User: How does this 94-residue minibinder sit on its target, a cytoplasmic protein from the Terrabacteria group?

Target, possibly a single domain: MQTFLPYPDLHRSLRALDSKRLGKQRVETLQVMRALTVPGYGWQNHPVTRMWRGYRPALMAYQRETCAEWARRGFVDTCLAKTQDALAAVPEDLAAYLAGDYPLPPWFGDERLHRSHRSQLLTKDEEHYAPLFPDTPSGLDYVWPVGA

Starting design: DRVYDAMPDLLTDDEYLLVGDRLYALARERAAANGEPLPDPGSAAFLDAFTAEEKEAVVDEELGPSASTAEKRRRIARLKRVIREEEERRRRRQ

Structure prediction before any mutation:
Amino acid sequence: MQTFLPYPDLHRSLRALDSKRLGKQRVETLQVMRALTVPGYGWQNHPVTRMWRGYRPALMAYQRETCAEWARRGFVDTCLAKTQDALAAVPEDLAAYLAGDYPLPPWFGDERLHRSHRSQLLTKDEEHYAPLFPDTPSGLDYVWPVGA
Amino acid sequence: DRVYDAMPDLLTDDEYLLVGDRLYALARERAAANGEPLPDPGSAAFLDAFTAEEKEAVVDEELGPSASTAEKRRRIARLKRVIREEEERRRRRQ
Repeated sequence: MQTFLPYPDLHRSLRALDSKRLGKQRVETLQVMRALTVPGYGWQNHPVTRMWRGYRPALMAYQRETCAEWARRGFVDTCLAKTQDALAAVPEDLAAYLAGDYPLPPWFGDERLHRSHRSQLLTKDEEHYAPLFPDTPSGLDYVWPVGA
Repeated sequence: DRVYDAMPDLLTDDEYLLVGDRLYALARERAAANGEPLPDPGSAAFLDAFTAEEKEAVVDEELGPSASTAEKRRRIARLKRVIREEEERRRRRQ
């Protein structure tokens, strides 16, 4: 379970993902949003959930970019609407998202985090990622800004 | 892990959610019952904590009741085959 961000830019990051990672990302991001909005949802203590706590509008923006890229590749997406429906349980955060007026998480732009994501993506599909990340060593552990 | 890679190819978004959420719930229950740390659900080690029988039981439990088409039944059968083949490969590596 991860929110892949090989770059400090949402659009660039999600356009870089291979289709298998991108497809999984839509589903896993919905799970993170449910963990942030549904009491007792199973993923609540996962470090990916903890790193987005307090940043639901930014996570919704991440999901928007993810699902938009999936659709641009010609695939059918059902996760965007479901993720926005989960966010609607917190009307203040939905309003902030729709207004485009919300903070990014403080770890966004931390090169140690982004590099660790590039490194892990290389282990998943070297053929796709080696041309994109020529200077990144493979197999580094994820950096979790909230601890693993 | 070939199971984790096959799931998005063989399952719809909703099917993937049902199976993933159920496996995670079982892992939480097991970790709590045994006093052990919960494995990272994004890792191959997470799926390795389950036997092929346990994985197939989750697939049947979550997806079987709604498997009303021959196409869906074929996708489920193919996922189960991947589950069994991956367990056999692990046993050969020991």

Advisor: The structures and binding effects described here are all computed rather than measured. On the binder's first helix, Asp5 forms salt bridges with target Arg21 and Lys24. On the second, Asp13 and Asp14 pair with target Arg26 and Lys82, Tyr16 and Leu17 cover target Val27, and Asp21 and Tyr24 reach target Trp43. A binder loop carrying Asp40 and Pro41 lies beside target His46. Each round makes swaps in the baseline, the best binder so far, and is compared with it.

User: What does Gly42Val do in that binder loop?

Advisor: It ranks far worse, so the starting design remains the baseline. Glycine only grazes target Met1, and with valine the binder cannot be placed reliably. So faint a contact does not explain the drop.

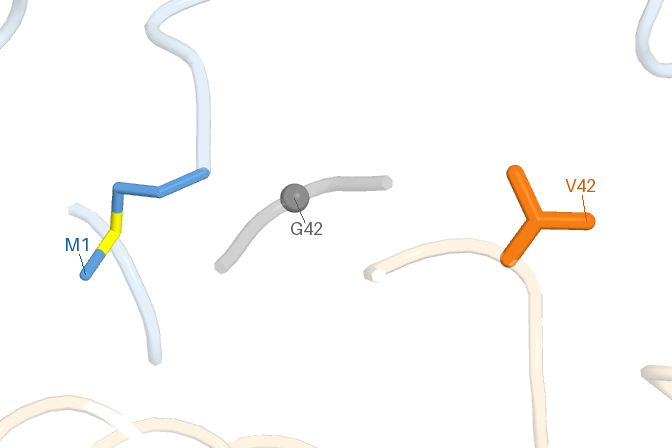
Gly42Val overlaid on the earlier pose near target Met1, with the old side chain gray, the new one orange and the target's residues blue. Only one of the repeated predictions is pictured each time, with dashes for its possible hydrogen bonds; the description keeps to bonds found in a majority of the models.

User: What about Gly20Ser in the second helix, with Pro41Gln in the loop?

Advisor: This pair is predicted to bind much more tightly and becomes the baseline. Serine's hydroxyl offers a polar group that glycine lacks, and position 20 now hydrogen-bonds to target Gln31. Position 41 leaves target Trp43 and His46 to brush Tyr142 and Trp144, while binder Tyr16 gains a hydrogen bond to target Glu28. Either swap, or both, could be responsible.

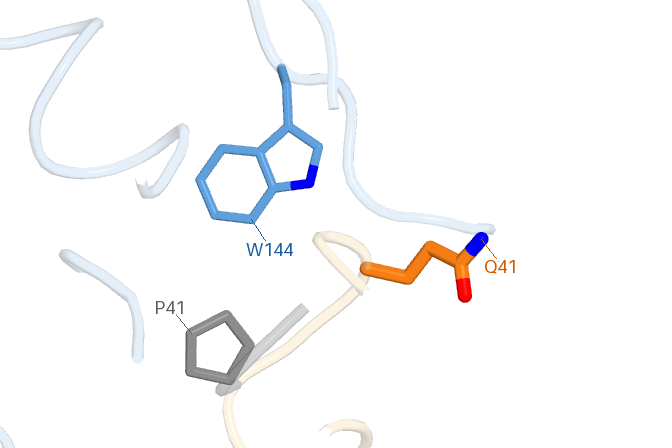
Pro41Gln beside target Trp144, with the old binder overlaid on the new pose.

User: And Asp40Val, next door in the loop?

Advisor: It scores above the baseline and is kept. Aspartate rests against target Pro47 and Ala148; valine holds those and adds His46 and Trp144. A nonpolar side chain probably suits these rings better than a charged one. Binder Gln41 also gains a hydrogen bond to the backbone of target Tyr142.

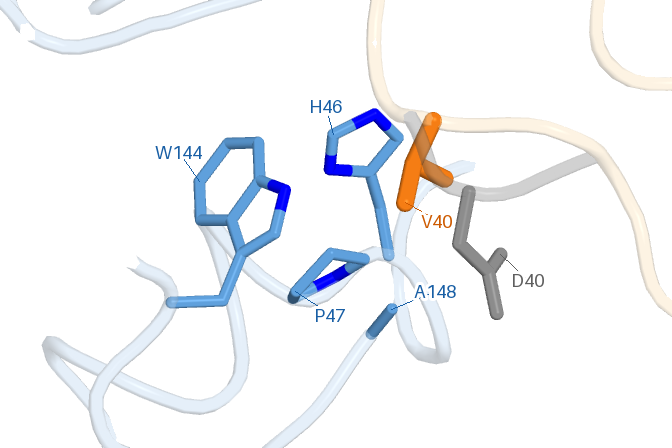
Asp40Val among target His46, Pro47, Trp144 and Ala148.

User: How do Pro8Trp and Arg28His fare, in the first and second helices?

Advisor: The ranking is essentially unchanged, and neither is adopted. Tryptophan extends proline's contact with target Lys24 to Val27 and Glu28. Histidine hydrogen-bonds to target Asn45, where arginine bonds to the backbone of target Gly42. Losses elsewhere, including binder Asp5's salt bridge to target Arg21, may offset the gains.

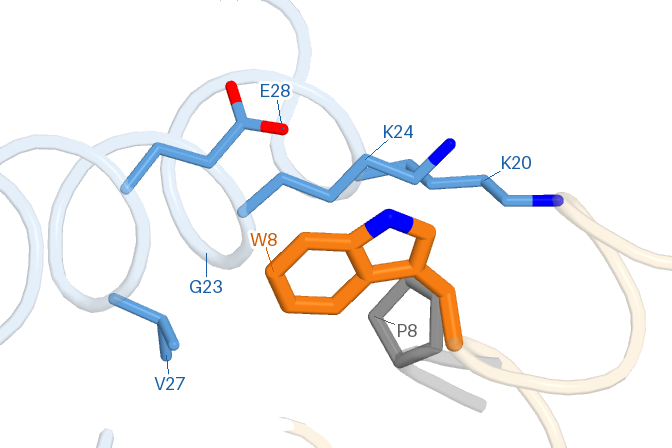
Pro8Trp beside target Lys20, Gly23, Lys24, Val27 and Glu28.

User: What comes of Tyr16Gly in the second helix, plus Gln41Arg and Gly42Ser?

Advisor: By the model, this variant is far less likely to bind, and it is dropped. It has no dependable pose. In the baseline, binder Tyr16 lies against target Lys24 and Val27 and bonds to Glu28, while binder Gln41 and Gly42 sit by target Tyr142. Removing the tyrosine ring plausibly hurts, but the loop swaps may contribute.

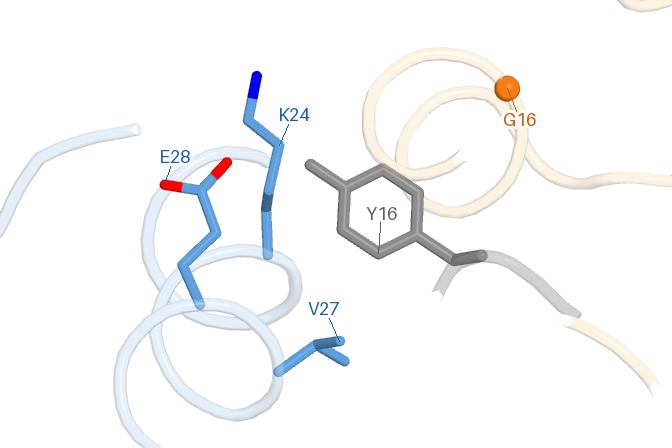
Tyr16Gly overlaid on the earlier pose, with target Lys24, Val27 and Glu28.

User: Suppose the first two helices take Asp5Tyr, Asp13Glu and Asp21Val?

Advisor: Predicted affinity is much lower, so the aspartates stay. Binder Asp5 and Asp13 pair with positive target residues, and Asp21 hydrogen-bonds to target Gln31, Tyr41 and Trp43. Tyrosine removes a charge, glutamate moves one outward, and valine's side chain cannot hydrogen-bond. Any of these might matter, and the variant's placement is uncertain.

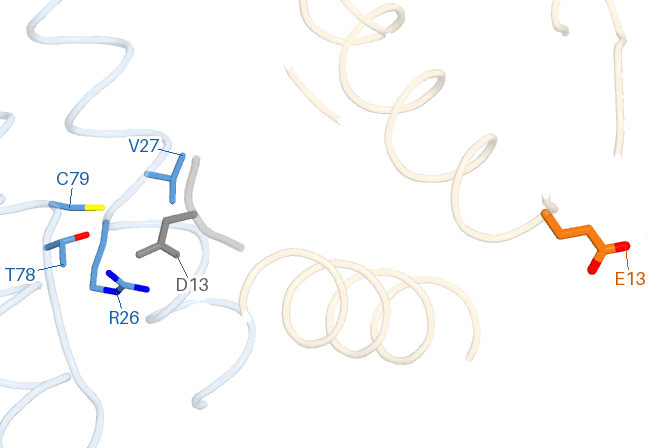
Asp13Glu overlaid on the earlier pose, with target Arg26, Val27, Thr78 and Cys79.

User: Back in the loop, what does Val40Gly do?

Advisor: It ranks worse, and valine stays. Of valine's contacts with target His46, Pro47, Trp144 and Ala148, glycine retains only a light touch on Pro47. This suggests that nonpolar bulk is useful here, beyond simply being rid of aspartate's charge.

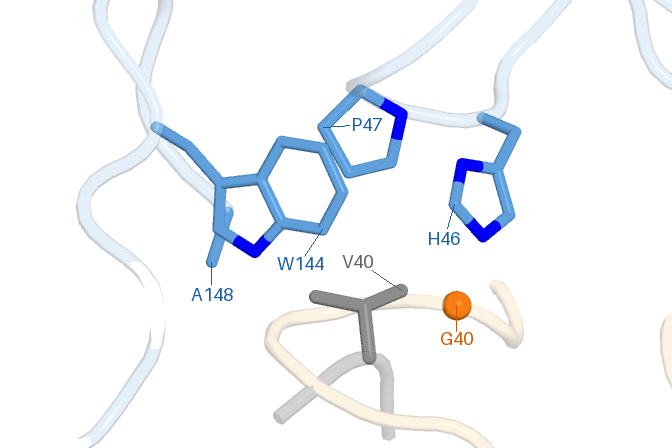
Val40Gly among target His46, Pro47, Trp144 and Ala148.

User: And the helix swaps Asp5Asn and Leu17Lys?

Advisor: Together they score far below the baseline and are discarded. No trustworthy pose emerges. Asparagine lacks the charge that pairs with target Arg21 and Lys24, and lysine puts a charge where leucine nestles against target Val27, Leu30 and Gln31. Both are plausible costs that this round cannot separate.

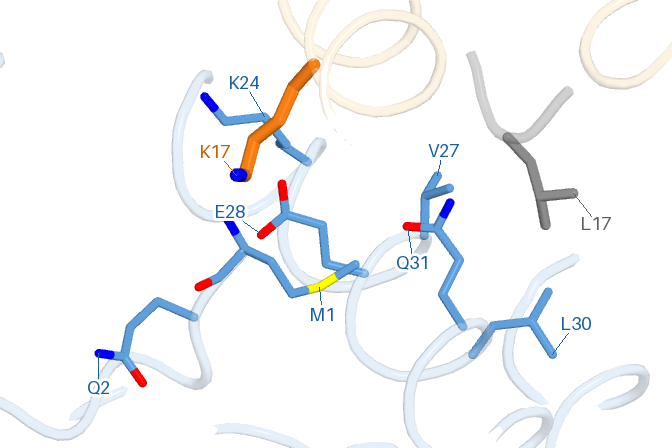
Leu17Lys overlaid on the earlier pose, with target residues including Val27, Leu30 and Gln31.

User: What happens with Tyr4Arg in the first helix, alongside Leu17Met and Gln41Lys?

Advisor: The design is predicted to bind far more weakly, and the baseline stands. Binder Tyr4 leans on target Lys24 and bonds to Glu28, so arginine there might be repelled by that lysine. The other swaps alter residues facing target Val27 and Asp141. With no reliable placement, the cause remains open.

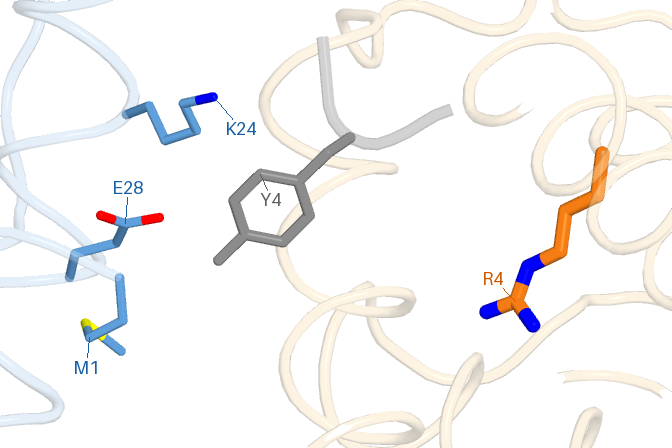
Tyr4Arg overlaid on the earlier pose, with target Met1, Lys24 and Glu28.

User: What if Pro8Trp returns, with Ser43Asp in the third helix and Arg81Gln in the fifth?

Advisor: Predicted affinity is higher, and all three carry forward. Tryptophan again spreads over target Lys24, Val27 and Glu28. Position 43 trades a backbone hydrogen bond with target Met1 for a salt bridge to Lys124, while position 81 makes no lasting contact before or after. The new charge pair is a plausible contributor, though it is not isolated here.

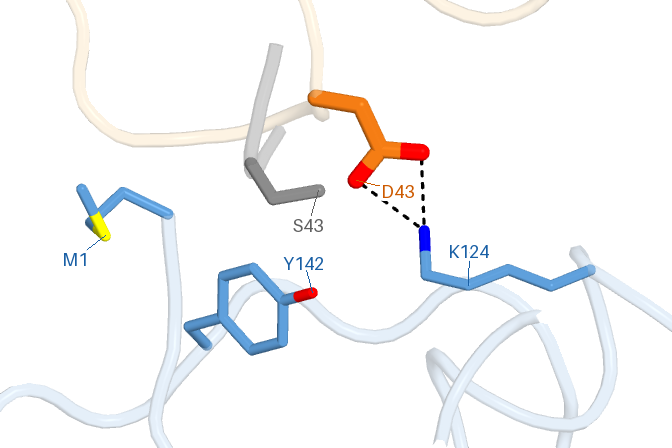
Ser43Asp with target Met1, Lys124 and Tyr142.

User: How does the combination of Trp8His, Gln41Pro and Asp43Ser compare?

Advisor: It ranks far worse and is set aside. The smaller histidine reaches only target Lys24. Proline touches target His46 instead of Asp141 and Tyr142, and serine loses the bridge to target Lys124. Binder Val40 also slips off target Trp144 and Ala148, so the cost may be spread across several sites.

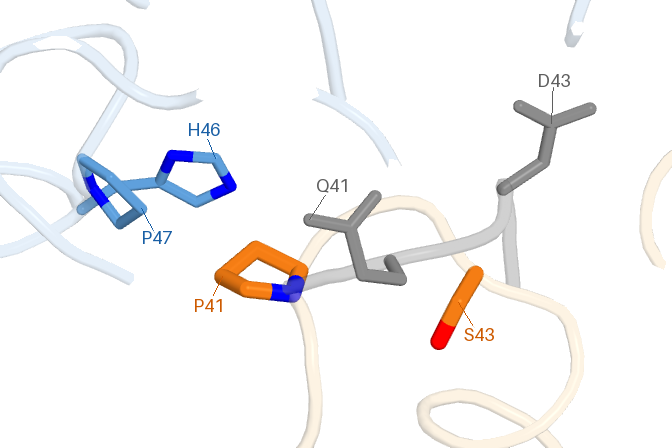
Gln41Pro and Asp43Ser near target His46 and Pro47, with the old binder overlaid on the new pose.

User: What about Asp13Pro, with Phe46Leu in the third helix?

Advisor: This pair scores below the baseline and is not kept. The binder sits differently, with proline against target Gly23 and Lys24 in place of aspartate's salt bridge to Arg26. Leucine loses phenylalanine's contact with target Trp43. The missing charge, proline's rigid backbone or the missing aromatic ring could each play a part.

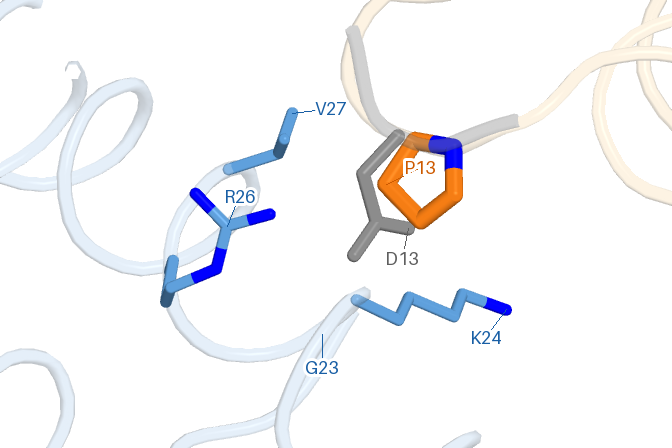
Asp13Pro near target Gly23, Lys24, Arg26 and Val27, with the old binder overlaid on the new pose.

User: And Asp43Phe by itself?

Advisor: The model makes it much less likely to bind, so aspartate remains. Phenylalanine gives up the salt bridge to target Lys124 and merely skims target Met1 and Trp43. Binder Phe46 also loses its contact with that tryptophan. As a lone swap, this supports the idea that charge serves position 43 better than bulk.

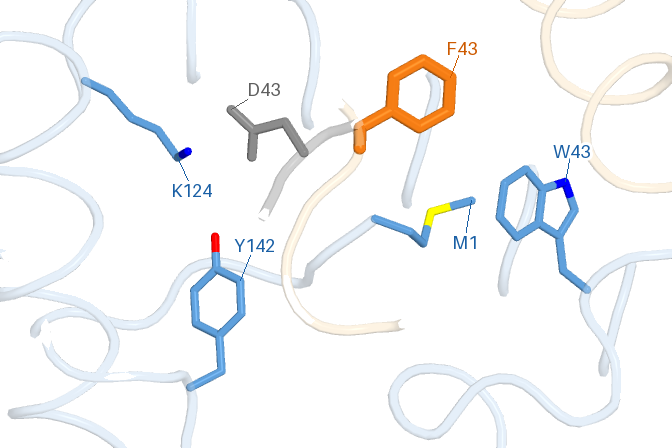
Asp43Phe with target Met1, Trp43, Lys124 and Tyr142.

User: What do Asp5Gln and Asp14Gln do in the first two helices?

Advisor: Binding is predicted to be far weaker, and both are rejected. In the baseline, binder Asp5 pairs with target Lys20 and Lys24, and binder Asp14 with target Lys82. Glutamine is polar but neutral, so lost charge attraction is a likely reason, although the variant has no convincing pose to inspect.

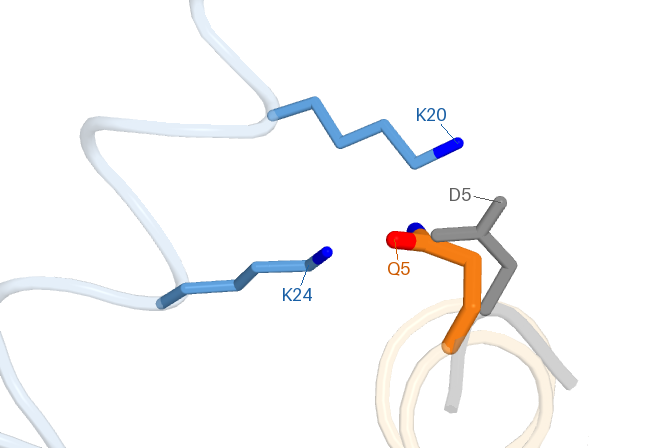
Asp5Gln with target Lys20 and Lys24.

User: How about Tyr24Leu in the second helix?

Advisor: It scores far below the baseline, which keeps its tyrosine. Leucine still meets target Gly42 and Trp43 but misses His46. Binder Asp21 also loses its hydrogen bond to target Trp43, and binder Val40 leaves target Pro47 and Trp144. The longer, flat side chain seems to help seat this whole region.

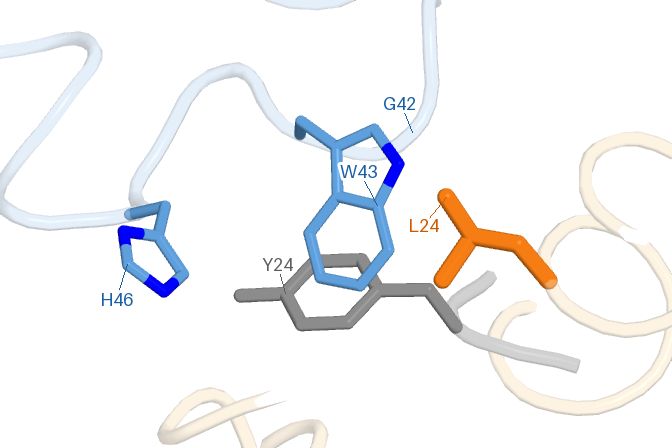
Tyr24Leu against target Gly42, Trp43 and His46.

User: And Arg28Lys, a turn further along?

Advisor: Predicted affinity is about the same, so arginine stays. It lightly touches target Gly42 and Asn45, whereas lysine hydrogen-bonds to that glycine's backbone. The added bond brings no evident benefit, perhaps because it competes with water.

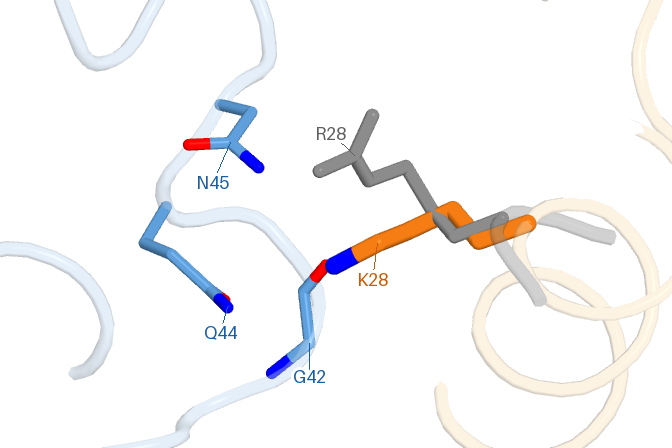
Arg28Lys near target Gly42, Gln44 and Asn45.

User: What follows from Tyr4Glu and Gly42Thr, with Glu86Asp in the fifth helix?

Advisor: The design ranks better and becomes the baseline. Glutamate exchanges tyrosine's hydrogen bond to target Glu28 for salt bridges with target Lys24 and Lys124. Threonine settles against target Gln120 and Asp141, where glycine has no consistent partner, and position 86 has none either way. Binder Asp5 shifts its charge pairing to target Arg21. Both the acid and the loop contact may help, but neither is tested alone.

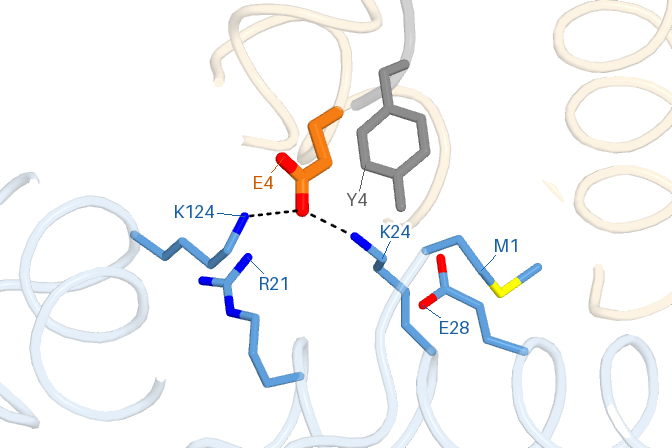
Tyr4Glu with target Met1, Arg21, Lys24, Glu28 and Lys124.

User: Which design is best overall?

Advisor: That baseline, which ranks far better than the start and has a confidently predicted interface. It carries Tyr4Glu, Pro8Trp, Gly20Ser, Asp40Val, Pro41Gln, Gly42Thr, Ser43Asp, Arg81Gln and Glu86Asp.

Final design: DRVEDAMWDLLTDDEYLLVSDRLYALARERAAANGEPLPVQTDAAFLDAFTAEEKEAVVDEELGPSASTAEKRRRIARLKQVIREDEERRRRRQ

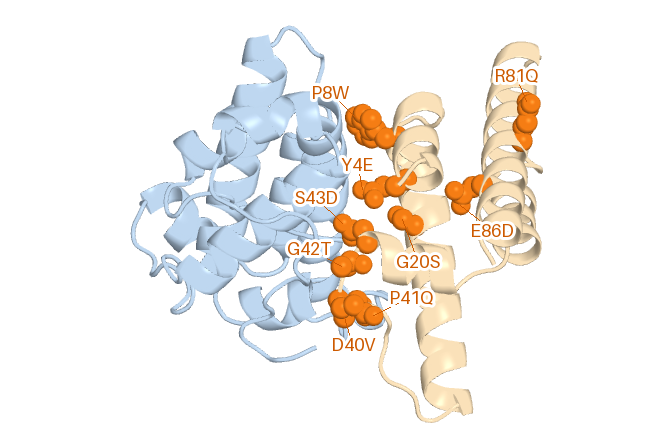
The whole final complex, with the target pale blue, the binder pale orange and side chains that differ from the start as orange spheres.

User: So what does this target want from a binder?

Advisor: The predictions favor acids facing its lysines and arginines. Binder Glu4, Asp5 and Asp9 meet the cluster around target Lys20, Arg21 and Lys24, while binder Asp13, Asp14 and Asp43 pair with target Arg26, Lys82 and Lys124, respectively. Among these acids, only Asp43 is tested by a lone swap.

They also favor an aromatic ring at binder position 24, against target Trp43 and His46, and a compact nonpolar side chain at 40, against target Pro47. Single swaps support both. On less direct evidence, binder Trp8, Tyr16 and Leu17 supply bulk along the target helix bearing Lys24 and Val27, binder Ser20 and Asp21 supply hydrogen bonds to target Gln31, and the neutral, polar binder residues Gln41 and Thr42 fit beside target Asp141.

The predictions argue against neutralizing the interface acids, shrinking binder Tyr24 or Val40, and placing valine at binder position 42, even though the similarly shaped threonine is accepted in a later baseline. Designs adding positive charge at binder positions 4, 17 or 41 also rank far worse, though always in company with other swaps.